# Designing an antibody Fv against a plasmid stabilization system protein

Target, a plasmid stabilization system protein from Alteromonadaceae: MPVYRLTNAADEDLEKIIRYGIRHFGESSAIEFYEGLLSVLNAITNSPDQYPFAFTAHEKFQKAVYESYAVFFVQKPEYIEITRVLRKENYNQLLD

Starting Fv, numbered sequentially along each chain: VH: EVQLQESGTELVKPGASVKISCKASGYIFTFYQMHWVKQRPEQGLEWIGYIKPVFGRPKYNEKFKVKATLTADQSSSTAYMQLNSLTSEDSAVYFCKRQMFYLFEFGYWGQGTTLTVSS VL: DIELTQSPSSLSASLGGKVTITCKASQDAEDDVGWYQHKPGKGPRLLIHYTDNHQPGIPSRFRGSGSGRDYSFSISNLEGGDIATYYCLQDRKPTTFGGGTKLEIK

Predicted complex (target, then binder):
Amino acid sequence: MPVYRLTNAADEDLEKIIRYGIRHFGESSAIEFYEGLLSVLNAITNSPDQYPFAFTAHEKFQKAVYESYAVFFVQKPEYIEITRVLRKENYNQLLD
Amino acid sequence: EVQLQESGTELVKPGASVKISCKASGYIFTFYQMHWVKQRPEQGLEWIGYIKPVFGRPKYNEKFKVKATLTADQSSSTAYMQLNSLTSEDSAVYFCKRQMFYLFEFGYWGQGTTLTVSS
Amino acid sequence: DIELTQSPSSLSASLGGKVTITCKASQDAEDDVGWYQHKPGKGPRLLIHYTDNHQPGIPSRFRGSGSGRDYSFSISNLEGGDIATYYCLQDRKPTTFGGGTKLEIK
């Protein structure tokens, strides 16, 4: 059974990351980075409570870090919802 | 080495169903999408749809939404396409193809499954 | 969906020559256009992706170019092994394919 799901926004974030990597660092390096990032998504599902929390006025969510990116997620009853994957410099937009 | 091994040639009667398999090796099966493509002689390619093996959720070209059912088995690293209510228009070569999530295509294709639908 | 209009539908050229095939998208394909070769009895072979990037092992005599809606593909120093049908594809969701160009060498 799947143990995590991506929102449409997270899907778009991942697409942008890999497209940028292929164009600027080449296919082999970009694939290696992307597979590492997906491995982090799997790691989140194995031990989700080890990751720090953050809040907005209406939402509680958690953050995991991979390289220069932060993975934002919410725990649901049967799966982990990946809401965004953003560069560290840009994650404040989620808190707004 | 990435390899996609499809089931062999199928000869079937009109009205039947067939299930074509695509066994993947050499990569992490759940990290990529599996696409299916139809090729008829002198007609080029038609995209059927894809499945994300990690979620088991397919997406279809509307033309094929009733004709095809896409599934995947993570434990055997195998994707499947079932074609229903076969007619002579379904006679074609069917390819599975690995593709990165929402990205350009890489050249990892299965060898093709030739389906012949005849009386 | 992005439709691809490929031309010409067929062409003939001499060994050692050069051919050019064009592919026009119905809307901006954002450089996500590739080219593949198909020979009867063989699986498709992707040659070019992202407009002008070679797949591993593809000789430099295969070249792609373009932007926006207008893309082209050329083969120089034509060899007998280049006899095939060539297709463009665009990799925006969903993937769509051009109608093909059948290349003969005389």

Every structure and binding effect here is a computed estimate, not a measurement.

## CDR-H1 and its neighbours

Are H:Y32Q and H:F104G together harmful or helpful? Harmful, the prediction suggests. In the starting design, H:Y32 hydrogen-bonds to E35 (H: and L: mark the binder's heavy and light chains; unprefixed residues are the target's), while H:F104 in CDR-H3 has no stable contact. The variant cannot be placed reliably on the target, and neither mutation can be blamed alone.

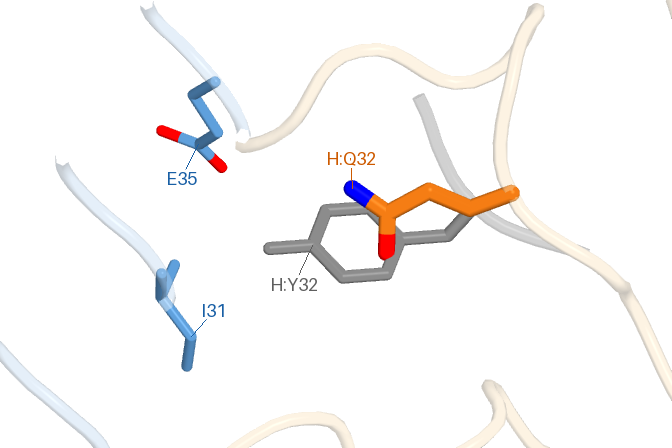
H:Y32Q overlaid on the earlier pose near I31 and E35, with the old side chain gray, the new one orange and target residues blue. Throughout, dashed lines are the polar contacts of just the one model drawn; only those that persist from model to model count as bonds in the text.

After H:F31Y, does the binder bind more or less avidly? More avidly, by prediction. Tyrosine preserves phenylalanine's packing against E35 and L38 and adds a hydrogen bond to N42 and a backbone hydrogen bond with Y34. A ring with a polar tip probably suits this partly polar surface. This becomes the best design so far.

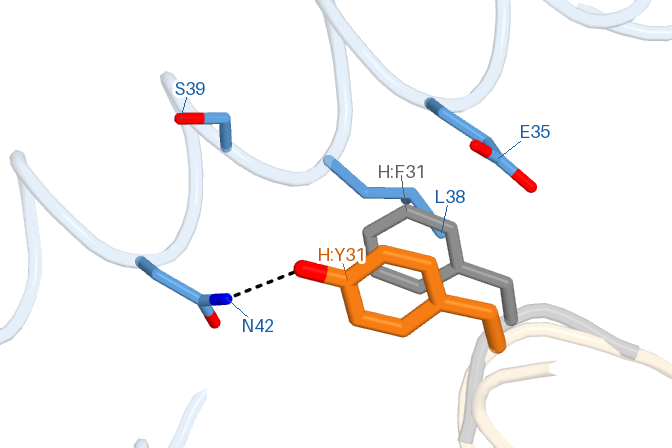
H:F31Y beside E35, L38, S39 and N42.

Do H:Y31I and L:D32E make the binder stick better? No, predicted binding worsens, and no dependable pose emerges. Isoleucine lacks the ring and hydroxyl of H:Y31, while glutamate lengthens a CDR-L1 side chain that formed salt bridges with R19 and R23. Either could be responsible.

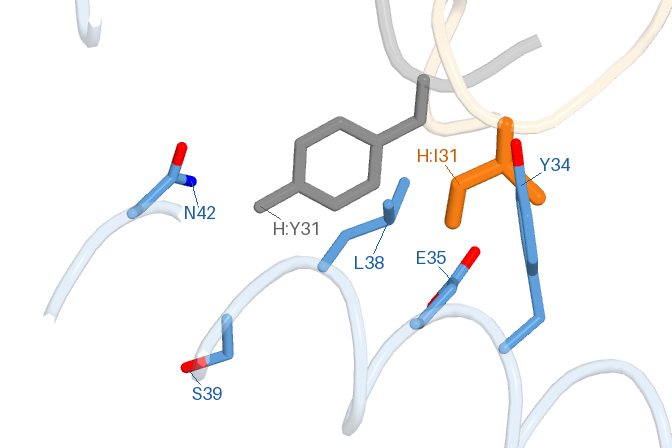
H:Y31I overlaid on the earlier pose near Y34, E35, L38 and N42.

## CDR-H3 and the helical face

How would you characterise the outcome of H:L103M? Predicted binding is essentially unchanged. Leucine rests against R19, and the more flexible methionine also reaches I22, but the extra contact brings no evident benefit. Leucine stays.

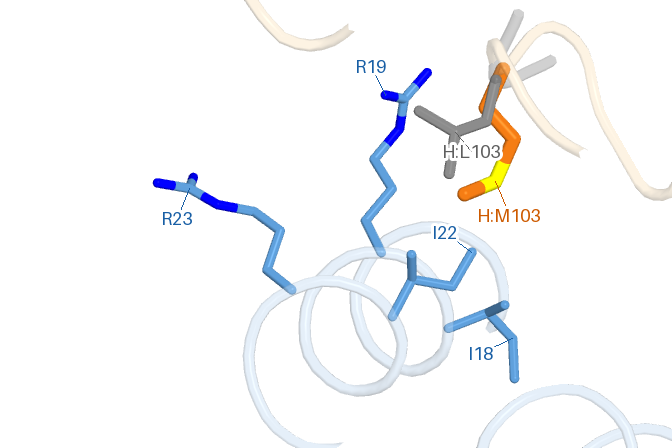
H:L103M beside I18, R19, I22 and R23.

Will the target be bound less tightly after H:M100F? No, it is predicted to be bound more tightly. Methionine touches I18, I31 and Y34; phenylalanine adds I22 and A30, probably filling this hydrophobic patch more completely. The binder shifts, so that H:Q33 and H:Y50 hydrogen-bond to E15, and H:Y31 trades its bonds with Y34 and N42 for one with E35. The mutation is kept.

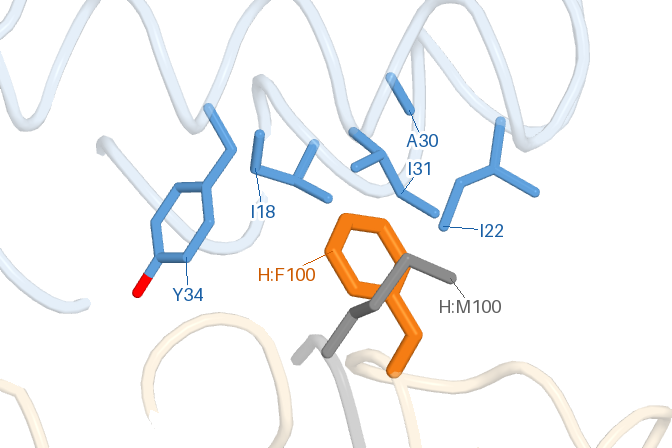
H:M100F among I18, I22, A30, I31 and Y34, with the old binder overlaid on the new pose.

Are H:Y102S and L:N53K tolerated without loss of affinity? Yes, and predicted affinity even improves. Tyrosine lies against R19 and I22, which serine only grazes, and position L:53 in CDR-L2 makes no lasting contact before or after. The contacts do not explain the gain, nor can it be assigned to one mutation. Both carry forward.

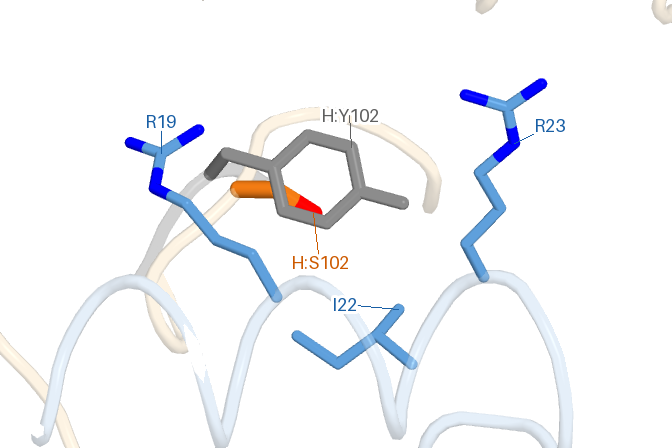
H:Y102S beside R19, I22 and R23.

Is H:S102P harmful or helpful? Very harmful, according to the prediction. Proline sits more firmly against R19 than serine does, but neighbouring H:F101 loses its backbone hydrogen bond with R19, and H:Q33 loses its bond to E15. Proline's ring restricts the backbone, which may distort the loop. Serine stays.

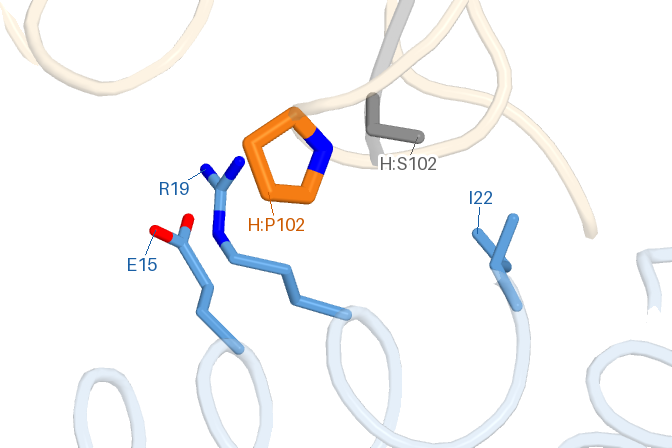
H:S102P beside E15, R19 and I22.

After H:F55L, H:F100W and H:S102F, does the binder bind more or less avidly? Far less avidly, the prediction indicates, with no reliable pose. H:F55 in CDR-H2 had nestled among Y4, L6, L14, L38 and L41. Leucine may underfill that patch, tryptophan may crowd the one around I18, and phenylalanine restores bulk at H:102. The trial cannot separate these possibilities.

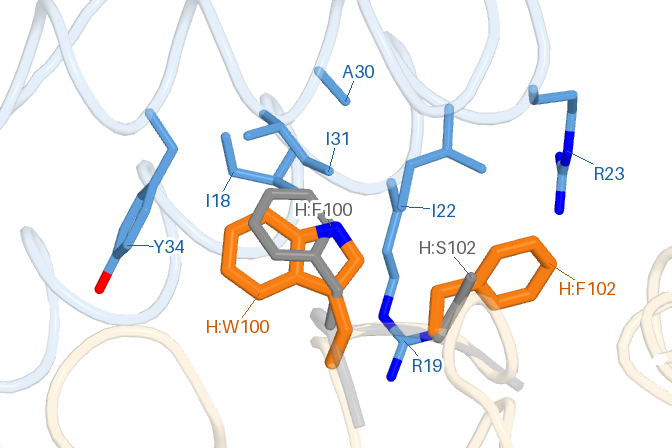
H:F100W and H:S102F near I18, R19, I22, I31 and Y34.

Does H:F100A make the binder stick better? No, predicted binding becomes much worse. Alanine reaches only Y34, giving up I18, I22, A30 and I31. The pose moves, and the hydrogen bonds from H:Q33 and H:Y50 to E15 disappear. The ring seems both to cover hydrophobic surface and to position the other loops.

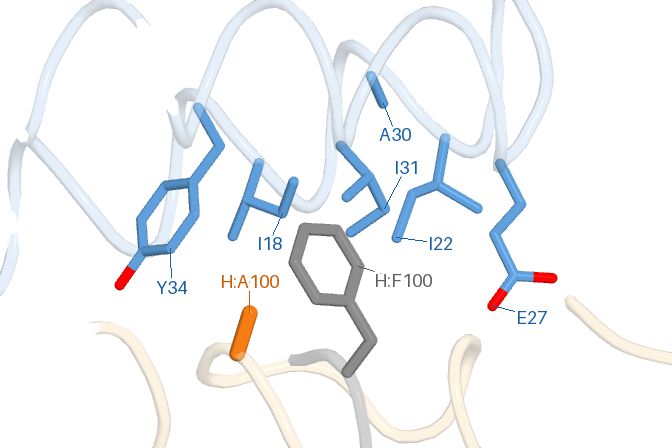
H:F100A among I18, I22, A30, I31 and Y34.

## The hydrophobic patch and its charged surroundings

What is the combined outcome of H:L103S, L:E30D and L:D91N? Predicted binding improves. H:L103 and L:E30 have no persistent contacts at this stage, whereas H:S103 hydrogen-bonds to E27 and L:D30 forms salt bridges with R19 and R23, plus packing and a backbone hydrogen bond with R19. In CDR-L3, L:N91 gives up the aspartate's salt bridge and backbone hydrogen bond with R19. The new polar contacts plausibly outweigh the losses, though no single mutation can be credited. All three are kept.

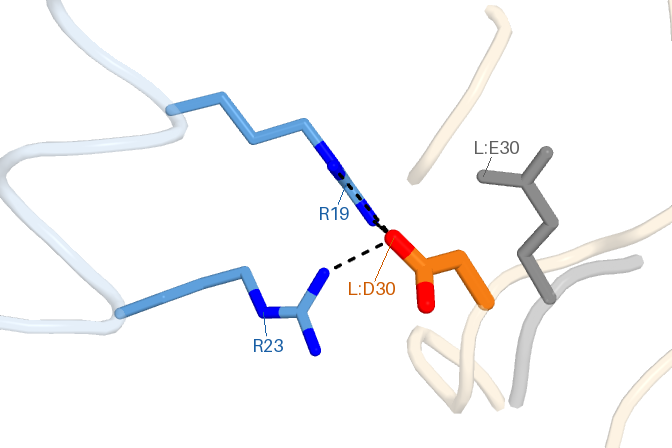
L:E30D beside R19 and R23.

Will the target be bound less tightly after H:F100L? Yes, far less tightly in the prediction. Leucine retains I18 and Y34 but misses I22, A30 and I31. As with alanine, the binder shifts and the same bonds to E15 break. Hydrophobicity alone appears insufficient without phenylalanine's reach and flat shape.

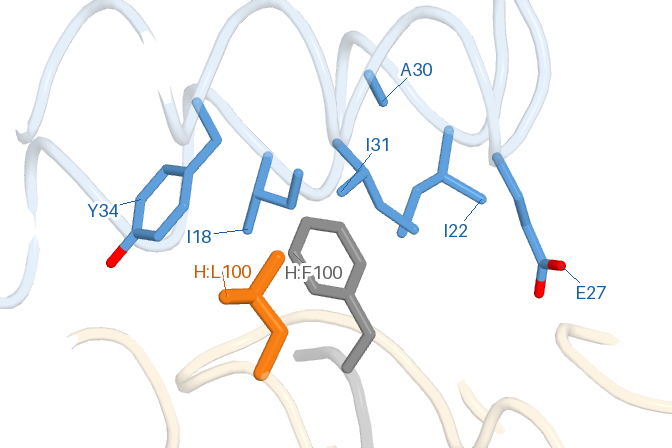
H:F100L among I18, I22, A30, I31 and Y34.

Are H:R57K and L:R92Y tolerated without loss of affinity? Yes, with predicted affinity about the same. In CDR-H2, lysine keeps arginine's hydrogen bonds to N8 and the L6 backbone but loses the salt bridge with D11. Tyrosine keeps L:R92's packing against R19 while removing a positive charge beside it. Loss and relief may cancel, and neither mutation is adopted.

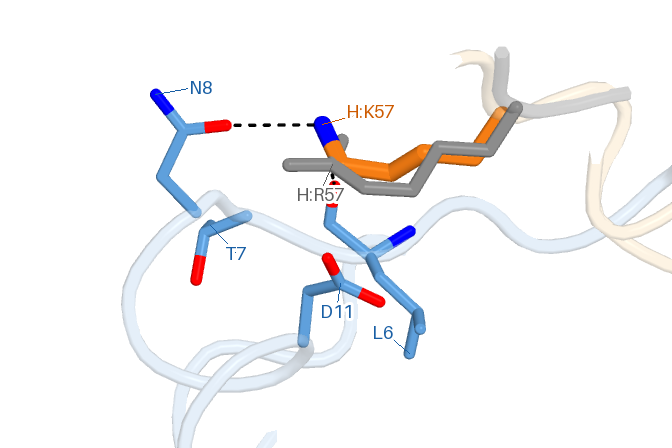
H:R57K beside L6, T7, N8 and D11.

Are H:R57K and L:D32E together harmful or helpful? Neither, going by the prediction. Lysine again forfeits the D11 salt bridge. L:D32 now pairs only with R19, and the longer glutamate reaches both R19 and R23, though L:D30 stops packing against R19. Either acid seems acceptable here, but the best design so far stands.

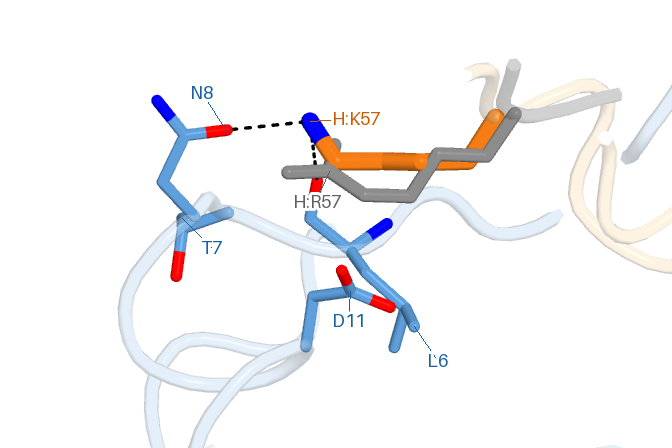
H:R57K, paired here with L:D32E, beside L6, N8 and D11.

After H:F106V and L:R92Y, does the binder bind more or less avidly? Apparently neither; predicted binding hardly moves. Neither side chain at H:106 holds a steady contact. L:Y92 removes the like-charge pairing and gains a backbone hydrogen bond with R19, but L:D30 loses its salt bridge and packing there, perhaps offsetting the benefit. Neither mutation is kept.

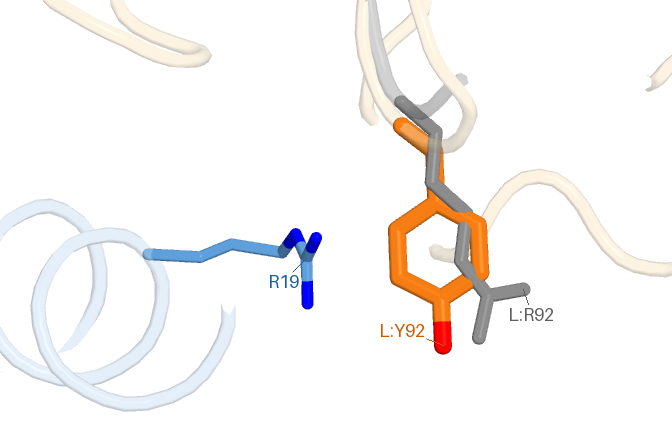
L:R92Y beside R19.

Does L:D32K make the binder stick better? No, predicted binding is worse. A salt bridge with R19 gives way to two positive charges side by side, and L:D30 also loses its bridge to R19. Repulsion is the likely cause, consistent with glutamate being accommodated in the previous trial.

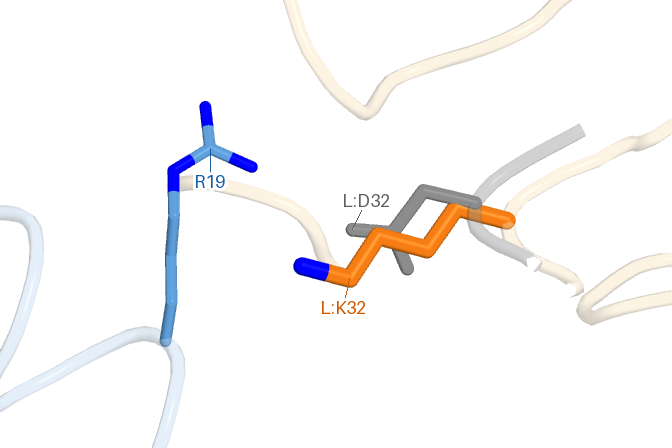
L:D32K beside R19.

## What the target wants from a binder

The best design overall carries H:F31Y, H:M100F, H:Y102S, H:L103S, L:E30D, L:N53K and L:D91N. It has a confidently modelled interface and is predicted to bind far better than the starting design.

Its sequence is: VH: EVQLQESGTELVKPGASVKISCKASGYIFTYYQMHWVKQRPEQGLEWIGYIKPVFGRPKYNEKFKVKATLTADQSSSTAYMQLNSLTSEDSAVYFCKRQFFSSFEFGYWGQGTTLTVSS VL: DIELTQSPSSLSASLGGKVTITCKASQDADDDVGWYQHKPGKGPRLLIHYTDKHQPGIPSRFRGSGSGRDYSFSISNLEGGDIATYYCLQNRKPTTFGGGTKLEIK

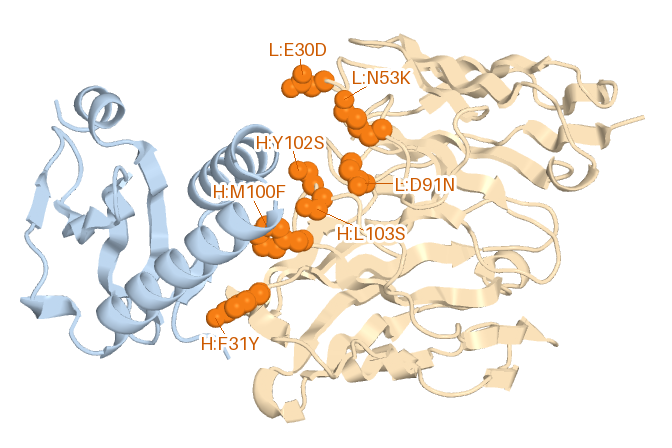
The final complex, with the target pale blue, the binder pale orange and side chains that differ from the start as orange spheres.

The predictions favor aromatic rings on the target's hydrophobic surfaces. The clearest case is phenylalanine at H:100, covering I18, I22, A30, I31 and Y34, where methionine, leucine and alanine all fare worse. Tyrosine is preferred to phenylalanine at H:31, against E35 and L38. H:F55 covers the patch around Y4, L6 and L41, and H:F101 lies against L14, I18 and Y34, though neither is tested alone.

Around these rings, the modelled interface pairs opposite charges and polar groups. Acids at L:30 and L:32 face R19 and R23, H:K52 and H:R57 meet D11, and H:Q33, H:Y50 and H:K52 engage E15. Serines suit H:102 and H:103, although each arrives alongside other mutations.

The predictions argue against shrinking H:100, placing proline at H:102 or putting a positive charge at L:32. They also caution against chasing extra contacts, which can leave expected binding unchanged or come at the cost of others nearby.